# Substitutions in a minibinder against an SCP2 domain

The binder covers a largely helical surface on an SCP2 domain-containing protein from the Terrabacteria group, where leucine, phenylalanine and methionine side chains lie among threonines and positively charged residues.

Target sequence: MKLGSLEYLREVARRSNSDKQYRALAKGQYETYTLVLEPQPEKGVKEPIIVGFDCQDGEYVEVWEGSRPTLFTISAPYGIWVEVLRGKLGATKAITMRMLKVQGPFLQLLKGANRVLRWVEILQSIPTEFDGDYARYDIAA

Starting binder, 64 residues: NMSKKEKIKEAKELVEKLLKIFKKDGLDDDDAVEPLKEILIEEFGFDKEEAKAIIEEVLKKMKQ

Predicted starting complex, target first:
């Protein structure tokens, strides 16, 4: 599935909602997210990808394409997201080092580092098609 | 209303947690010091010397 497509977002939600470890770590969480994959035209990624999630008490209750007002907005160039998903860049490291730029209550996000790391592990198992030059790093079924 | 002492305790716990995660990712403790210091200043409101002292205390504890 194409990274950031509605099909991809629904699969993220489905897997996260059925993952017992993630659900336990996310219990009591009432958070909304916007993720921005910034374009890299020189790498064949010409348009931004903007997606969102609504999590209520550890459940993803809505996913969407596009920008909405959310508690967190996390942005980086497309390639940074690829490095996280292919296991070459730790997500907590990327957030702490400001490689993933966070708008919203930053300390709250850092306190949830274990939840973030488990969520990234779930995403790393999804068959994923990347855009442009990053297609050589596609994650196989 | 959190006291200064409670703030320092919370900061130490967060710093220790993040340093453990960074070690698993292969980040050297020395490379983590400056980013963690910035977090303590920006998010907890410590001054530079307070943030440095907190990080140094946590690093010392973790080496024991």

All structures and binding effects described here are computed, not measured. Each design modifies the best design so far, initially the starting binder. Substitutions are always in the binder, and residues numbered 90 or above belong to the target.

## Design 1: glutamate 10 to tryptophan

Glu10, in the binder's first helix, forms a salt bridge with target Lys111. In the prediction, tryptophan here seems to hurt binding. Its ring lies against Leu107 and Lys111, and binder Glu43 gains a salt bridge to Arg98, but these apparently cannot replace the lost charge pair.

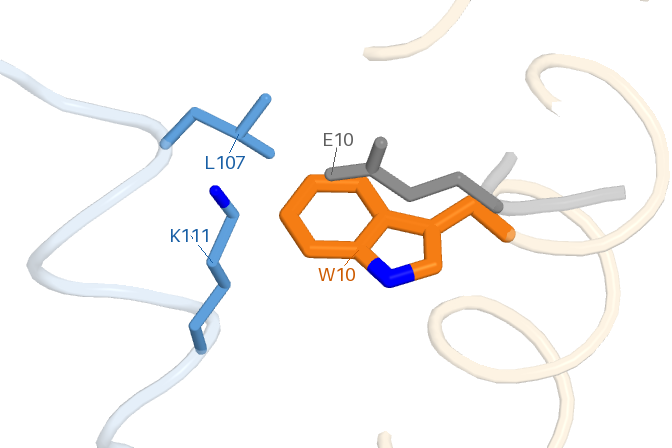
Glutamate 10 to tryptophan, with the old side chain gray, the new one orange, and target Leu107 and Lys111 blue. Dashes in these pictures mark polar contacts in a single prediction; the text counts only contacts that most of the models share.

## Design 2: leucine 36 to phenylalanine

Leu36, in the second helix, only grazes target Thr96. It would seem that phenylalanine leaves predicted affinity about where it was. The ring meets Thr96 more fully without evident benefit, and leucine stays.

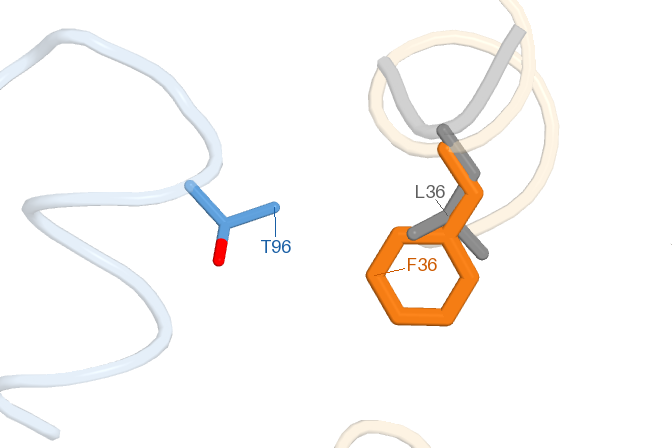
Leucine 36 to phenylalanine, beside target Thr96.

## Design 3: proline 35 to phenylalanine

Pro35, in the second helix, rests on target Met97. The modelled phenylalanine variant seems to bind about as strongly as the best design so far. The ring trades Met97 for Thr96, Phe106 and Leu110, while first-helix contacts rearrange. Gains and losses may cancel, and proline stays.

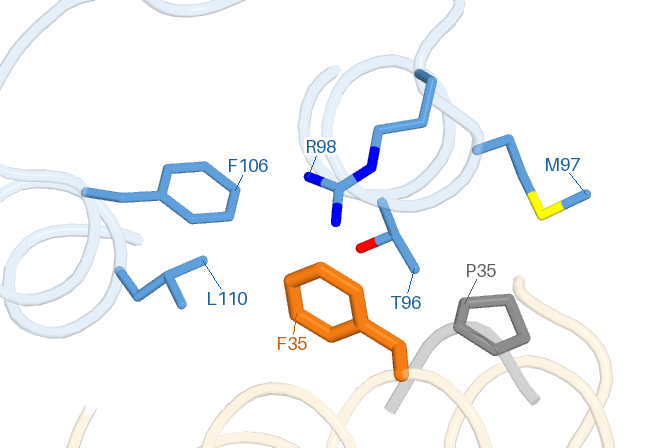
Proline 35 to phenylalanine, among target Thr96, Met97, Phe106 and Leu110.

## Design 4: leucine 14 to phenylalanine, leucine 36 to tyrosine

Leu14, in the first helix, lies against target Leu110 and Lys111, while Leu36 grazes Thr96. Once both substitutions are present, affinity is expected to be far lower. No reliable bound arrangement emerges, so contacts cannot explain the loss.

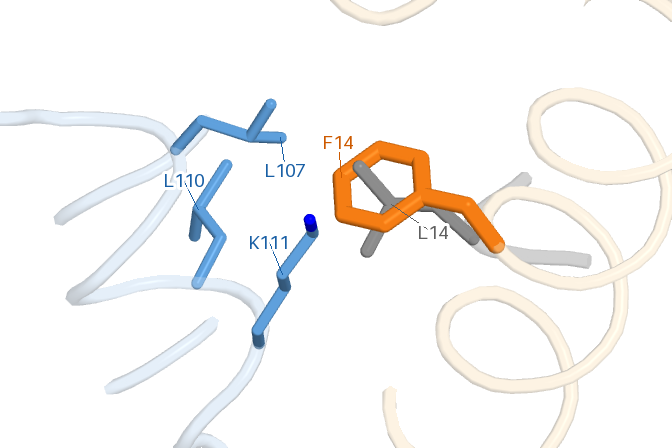
Leucine 14 to phenylalanine, near target Leu107, Leu110 and Lys111.

## Design 5: lysine 17 to arginine, glutamate 43 to tyrosine

First-helix Lys17 hydrogen-bonds to the backbone of target Lys111, and second-helix Glu43 touches Phe106 and Leu107. Modelled against the target, this variant shows a loss in affinity. Both new residues keep those contacts, although binder Leu14 loses Leu110. The cause is unclear.

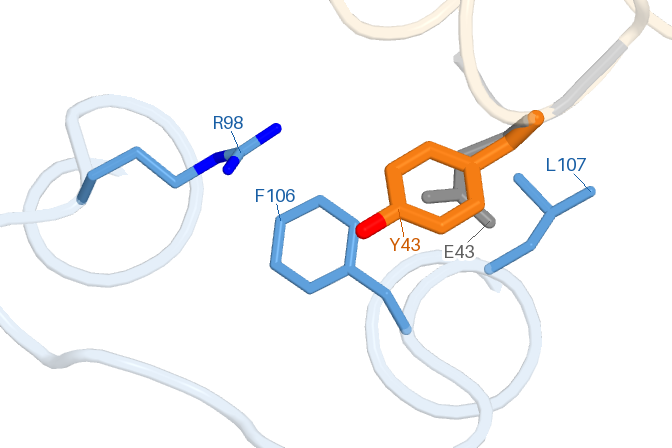
Glutamate 43 to tyrosine, with target Arg98, Phe106 and Leu107.

## Design 6: glutamate 42 to methionine, phenylalanine 44 to leucine

In the second helix, Glu42 pairs with target Arg98 and Phe44 leans on Leu107. The predicted consequence of replacing both is that binding worsens. Leu44 still reaches Leu107, but Met42 has no stable partner, and binder Leu14 and Ile39 lose contacts. Either the missing salt bridge or looser packing could be responsible.

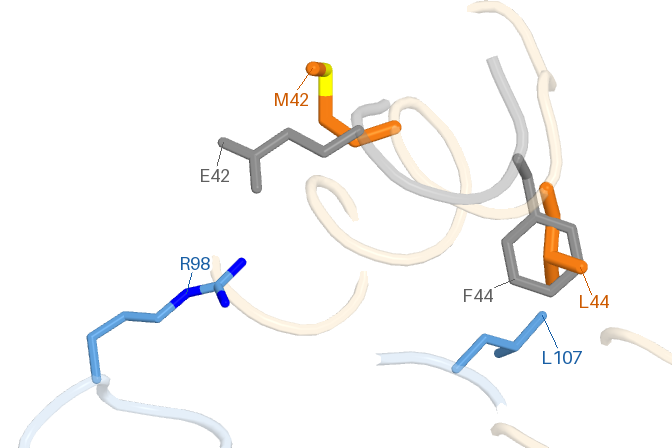
Glutamate 42 to methionine and phenylalanine 44 to leucine, with target Arg98 and Leu107.

## Design 7: isoleucine 21 to tyrosine, aspartate 25 to arginine

In the first helix, Ile21 contacts target Thr92 and Leu117, while Asp25 brushes Gly90 and Lys93. These substitutions seem to hurt predicted binding. Tyr21 exchanges its packing for a hydrogen bond to Asn114, Arg25 scarcely reaches Leu117, and binder Leu18 replaces Leu14 on Leu110. Lost packing or added positive charge near Lys93 may contribute.

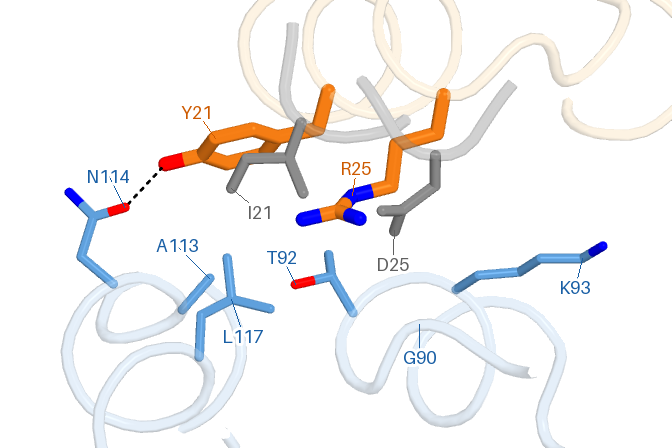
Isoleucine 21 to tyrosine and aspartate 25 to arginine, with target Thr92, Lys93, Asn114 and Leu117.

## Design 8: glutamate 10 to leucine

Glu10 both lies along target Lys111 and pairs with its charge. It would seem that leucine leaves computed affinity lower. Leu10 makes no lasting target contact. As with tryptophan, the missing salt bridge is the likely cause, and the starting binder remains the best design so far.

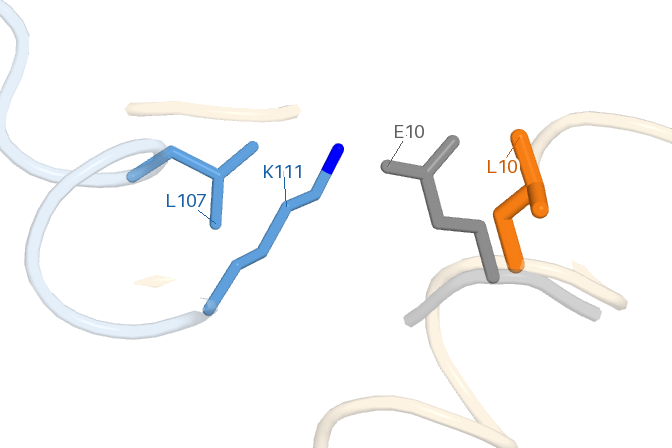
Glutamate 10 to leucine, near target Leu107 and Lys111.

## Design 9: lysine 17 to methionine, leucine 27 to methionine

Lys17 bonds to the backbone of target Lys111, and Leu27, in the loop between the helices, touches Lys93. The double methionine variant is predicted to bind more strongly than the best design so far. Met17 rests against Lys111, while Met27 keeps Lys93 and adds Met97. Wider nonpolar contact or less positive charge facing a basic surface could explain the gain. Both substitutions are carried forward.

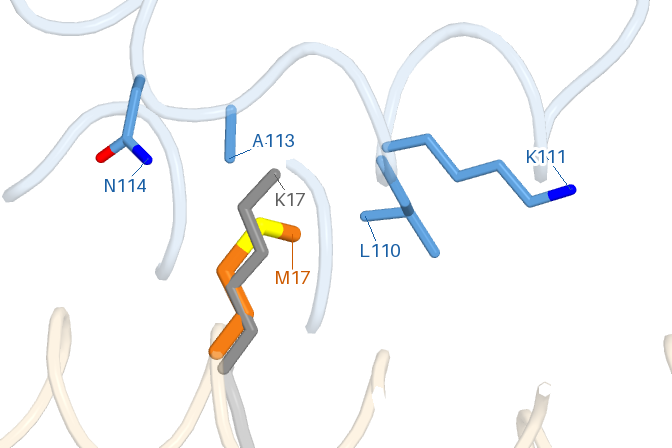
Lysine 17 to methionine, with target Leu110, Lys111, Ala113 and Asn114.

## Design 10: phenylalanine 22 to leucine

Phe22, in the first helix, covers target Thr92, Lys93 and Thr96. Once leucine is in place, affinity is expected to be higher. Leu22 touches only Thr92 and Lys93, so added contact is not the explanation; perhaps the smaller side chain fits more easily. It is kept.

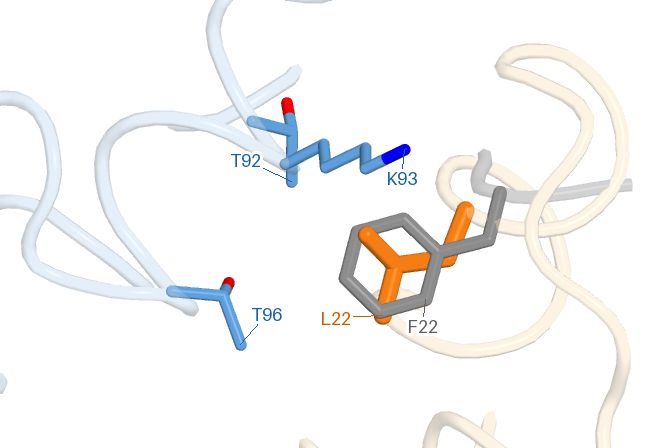
Phenylalanine 22 to leucine, with target Thr92, Lys93 and Thr96.

## Design 11: leucine 14 to phenylalanine, glutamate 42 to lysine

Leu14 sits on target Leu110 and Lys111, and Glu42 pairs with Arg98. Modelled against the target, the variant shows a large loss in affinity. Phe14 adds Leu107, but binder Ile39 loses Leu110 and Lys42 finds no partner. Crowding by the ring and charge reversal near Arg98 are both plausible causes.

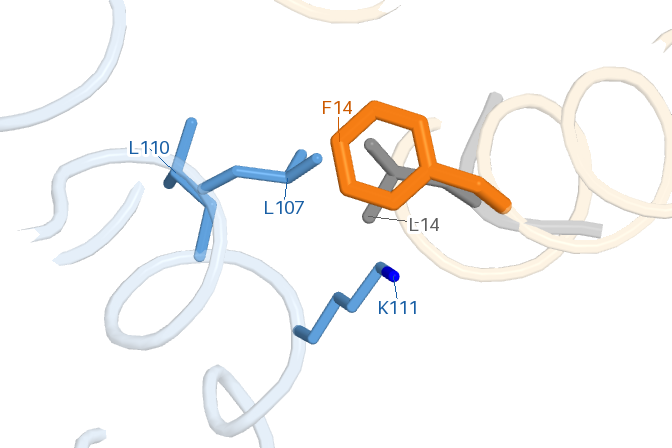
Leucine 14 to phenylalanine, with target Leu107, Leu110 and Lys111.

## Design 12: leucine 18 to serine, glutamate 43 to glycine

First-helix Leu18 lightly touches target Thr92, Leu110 and Ala113, while Glu43 lies on Phe106 and Leu107. The computed consequence is that binding worsens greatly. Ser18 loses contact and Gly43 merely skims Leu107, although binder Asp25 settles against Lys93. Both substitutions remove bulk and may also destabilize their helices.

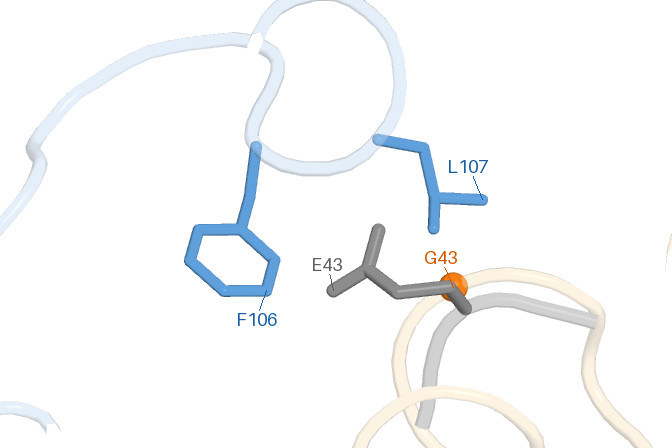
Glutamate 43 to glycine, beside target Phe106 and Leu107.

## Design 13: leucine 14 to tyrosine, isoleucine 21 to glutamine

Leu14 contacts target Leu110 and Lys111, and Ile21 contacts Thr92 and Leu117. This pair seems to hurt predicted binding severely. The new residues keep those partners, but binder Met17, Ile39 and Glu43 lose packing, even as Glu43 pairs with Arg98. Polar groups may fit poorly against the target's leucines.

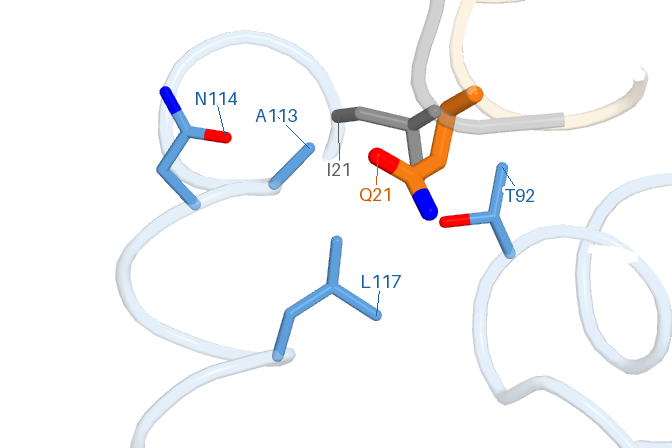
Isoleucine 21 to glutamine, with target Thr92, Ala113, Asn114 and Leu117.

## Design 14: glutamate 10 to asparagine, leucine 14 to glutamine

Glu10 and Leu14 both touch target Lys111, and Leu14 also reaches Leu110. It would seem that these amides leave modelled affinity far lower. Asn10 has no stable contact, and Gln14 retains only Lys111. The lost salt bridge and lost nonpolar packing may both contribute.

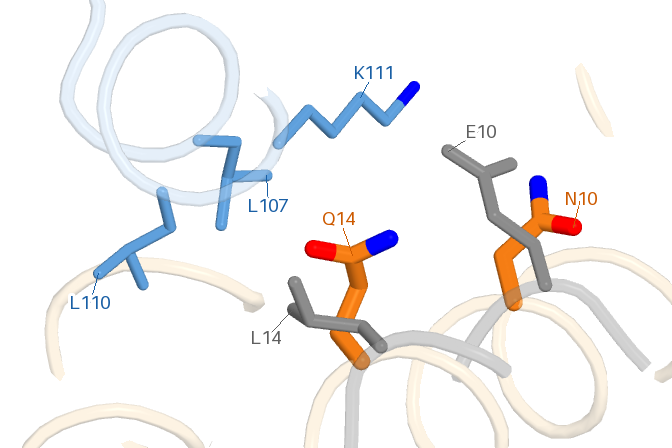
Glutamate 10 to asparagine and leucine 14 to glutamine, with target Leu107, Leu110 and Lys111.

## Design 15: leucine 14 to lysine, aspartate 25 to serine

Leu14 rests on target Leu110 and Lys111, while Asp25 skims Gly90, Thr92 and Lys93. The modelled variant seems to bind far less strongly than the best design so far. Its position on the target is uncertain, so repulsion between binder Lys14 and target Lys111 is only a conjecture.

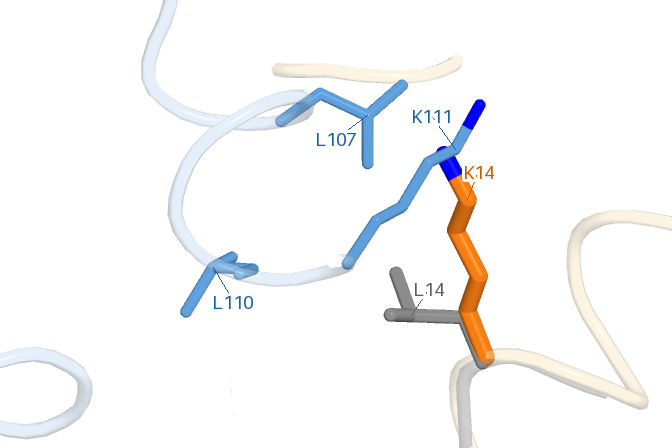
Leucine 14 to lysine, overlaid on the earlier design's pose, with target Leu107, Leu110 and Lys111.

## Design 16: leucine 22 to phenylalanine, glutamate 43 to methionine

Leu22 touches target Thr92 and Lys93, and Glu43 touches Phe106 and Leu107. Once both are replaced, predicted affinity is far lower. No dependable complex is available to explain why. Phenylalanine reverses the favorable substitution of design 10, but methionine's share cannot be separated.

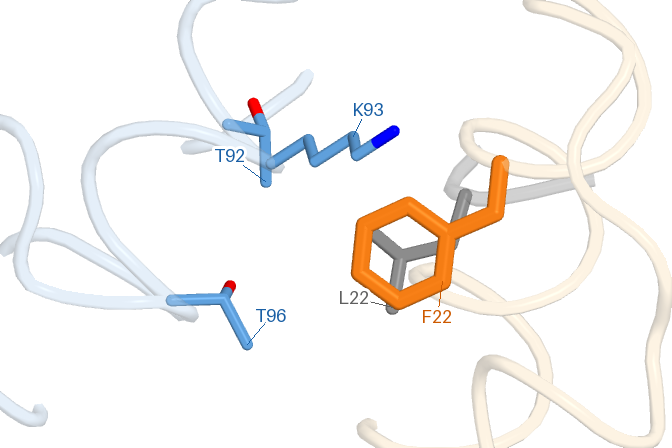
Leucine 22 to phenylalanine, with target Thr92, Lys93 and Thr96.

## Design 17: isoleucine 21 to leucine, aspartate 25 to glutamate

Ile21 lies against target Thr92 and Leu117, while Asp25 only brushes Gly90, Thr92 and Lys93. Modelled against the target, this variant shows a gain in affinity. Leu21 keeps both partners and adds Asn114. Glu25 fits against Gly90 and Thr92, hydrogen-bonding to the Thr92 side chain and the backbone of Thr92 and Lys93, while binder Glu43 loses Leu107. Glutamate's extra methylene probably brings these bonds within reach, though neither substitution is tested alone. Both are kept.

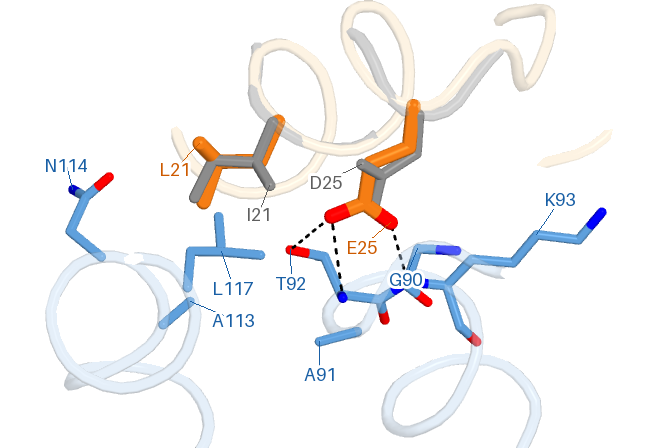
Isoleucine 21 to leucine and aspartate 25 to glutamate, with target Gly90, Thr92, Lys93, Asn114 and Leu117.

## Design 18: glutamate 38 to arginine

Glu38, in the second helix, has no consistent target contact. Arginine here seems not to matter for predicted binding. It lies against target Arg98, where repulsion between like charges may offset the new packing. Glutamate stays.

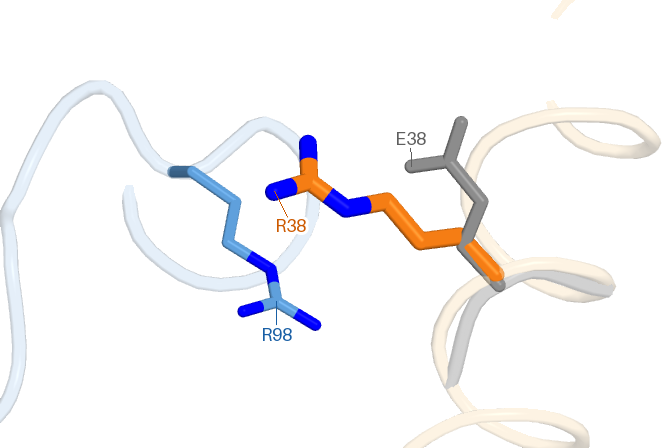
Glutamate 38 to arginine, beside target Arg98.

## What the target favors

Design 17 is the best overall, with a confidently modelled interface and far stronger predicted binding than the starting binder. It carries lysine 17 to methionine, isoleucine 21 to leucine, phenylalanine 22 to leucine, aspartate 25 to glutamate and leucine 27 to methionine.

Final sequence: NMSKKEKIKEAKELVEMLLKLLKKEGMDDDDAVEPLKEILIEEFGFDKEEAKAIIEEVLKKMKQ

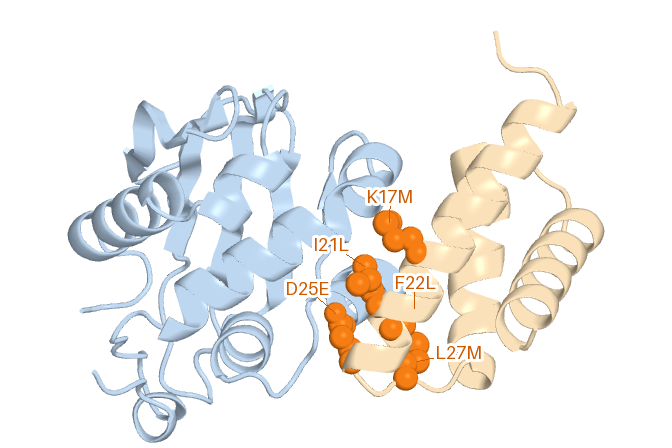
The final complex, with the target pale blue, the binder pale orange and the substituted side chains as orange spheres.

The predictions favor a nonpolar center, with binder Leu14, Leu18 and Ile39 on target Leu110, Leu21 and Leu22 around Thr92, Pro35 on Met97, and Phe44 on Leu107. Methionines at 17 and 27, favored as a pair, lie along the target's lysines. Glutamates supply the polar contacts: Glu10 with Lys111, Glu42 with Arg98, and Glu25 with Thr92 and the neighboring backbone.

The predictions argue against removing those salt bridges or restoring phenylalanine at 22, and extra aromatic bulk at 35 or 36 gains nothing. They also disfavor aromatic, polar or charged residues at 14, polar residues at 18 or 21, and replacement of Glu43, although that evidence comes entirely from paired substitutions.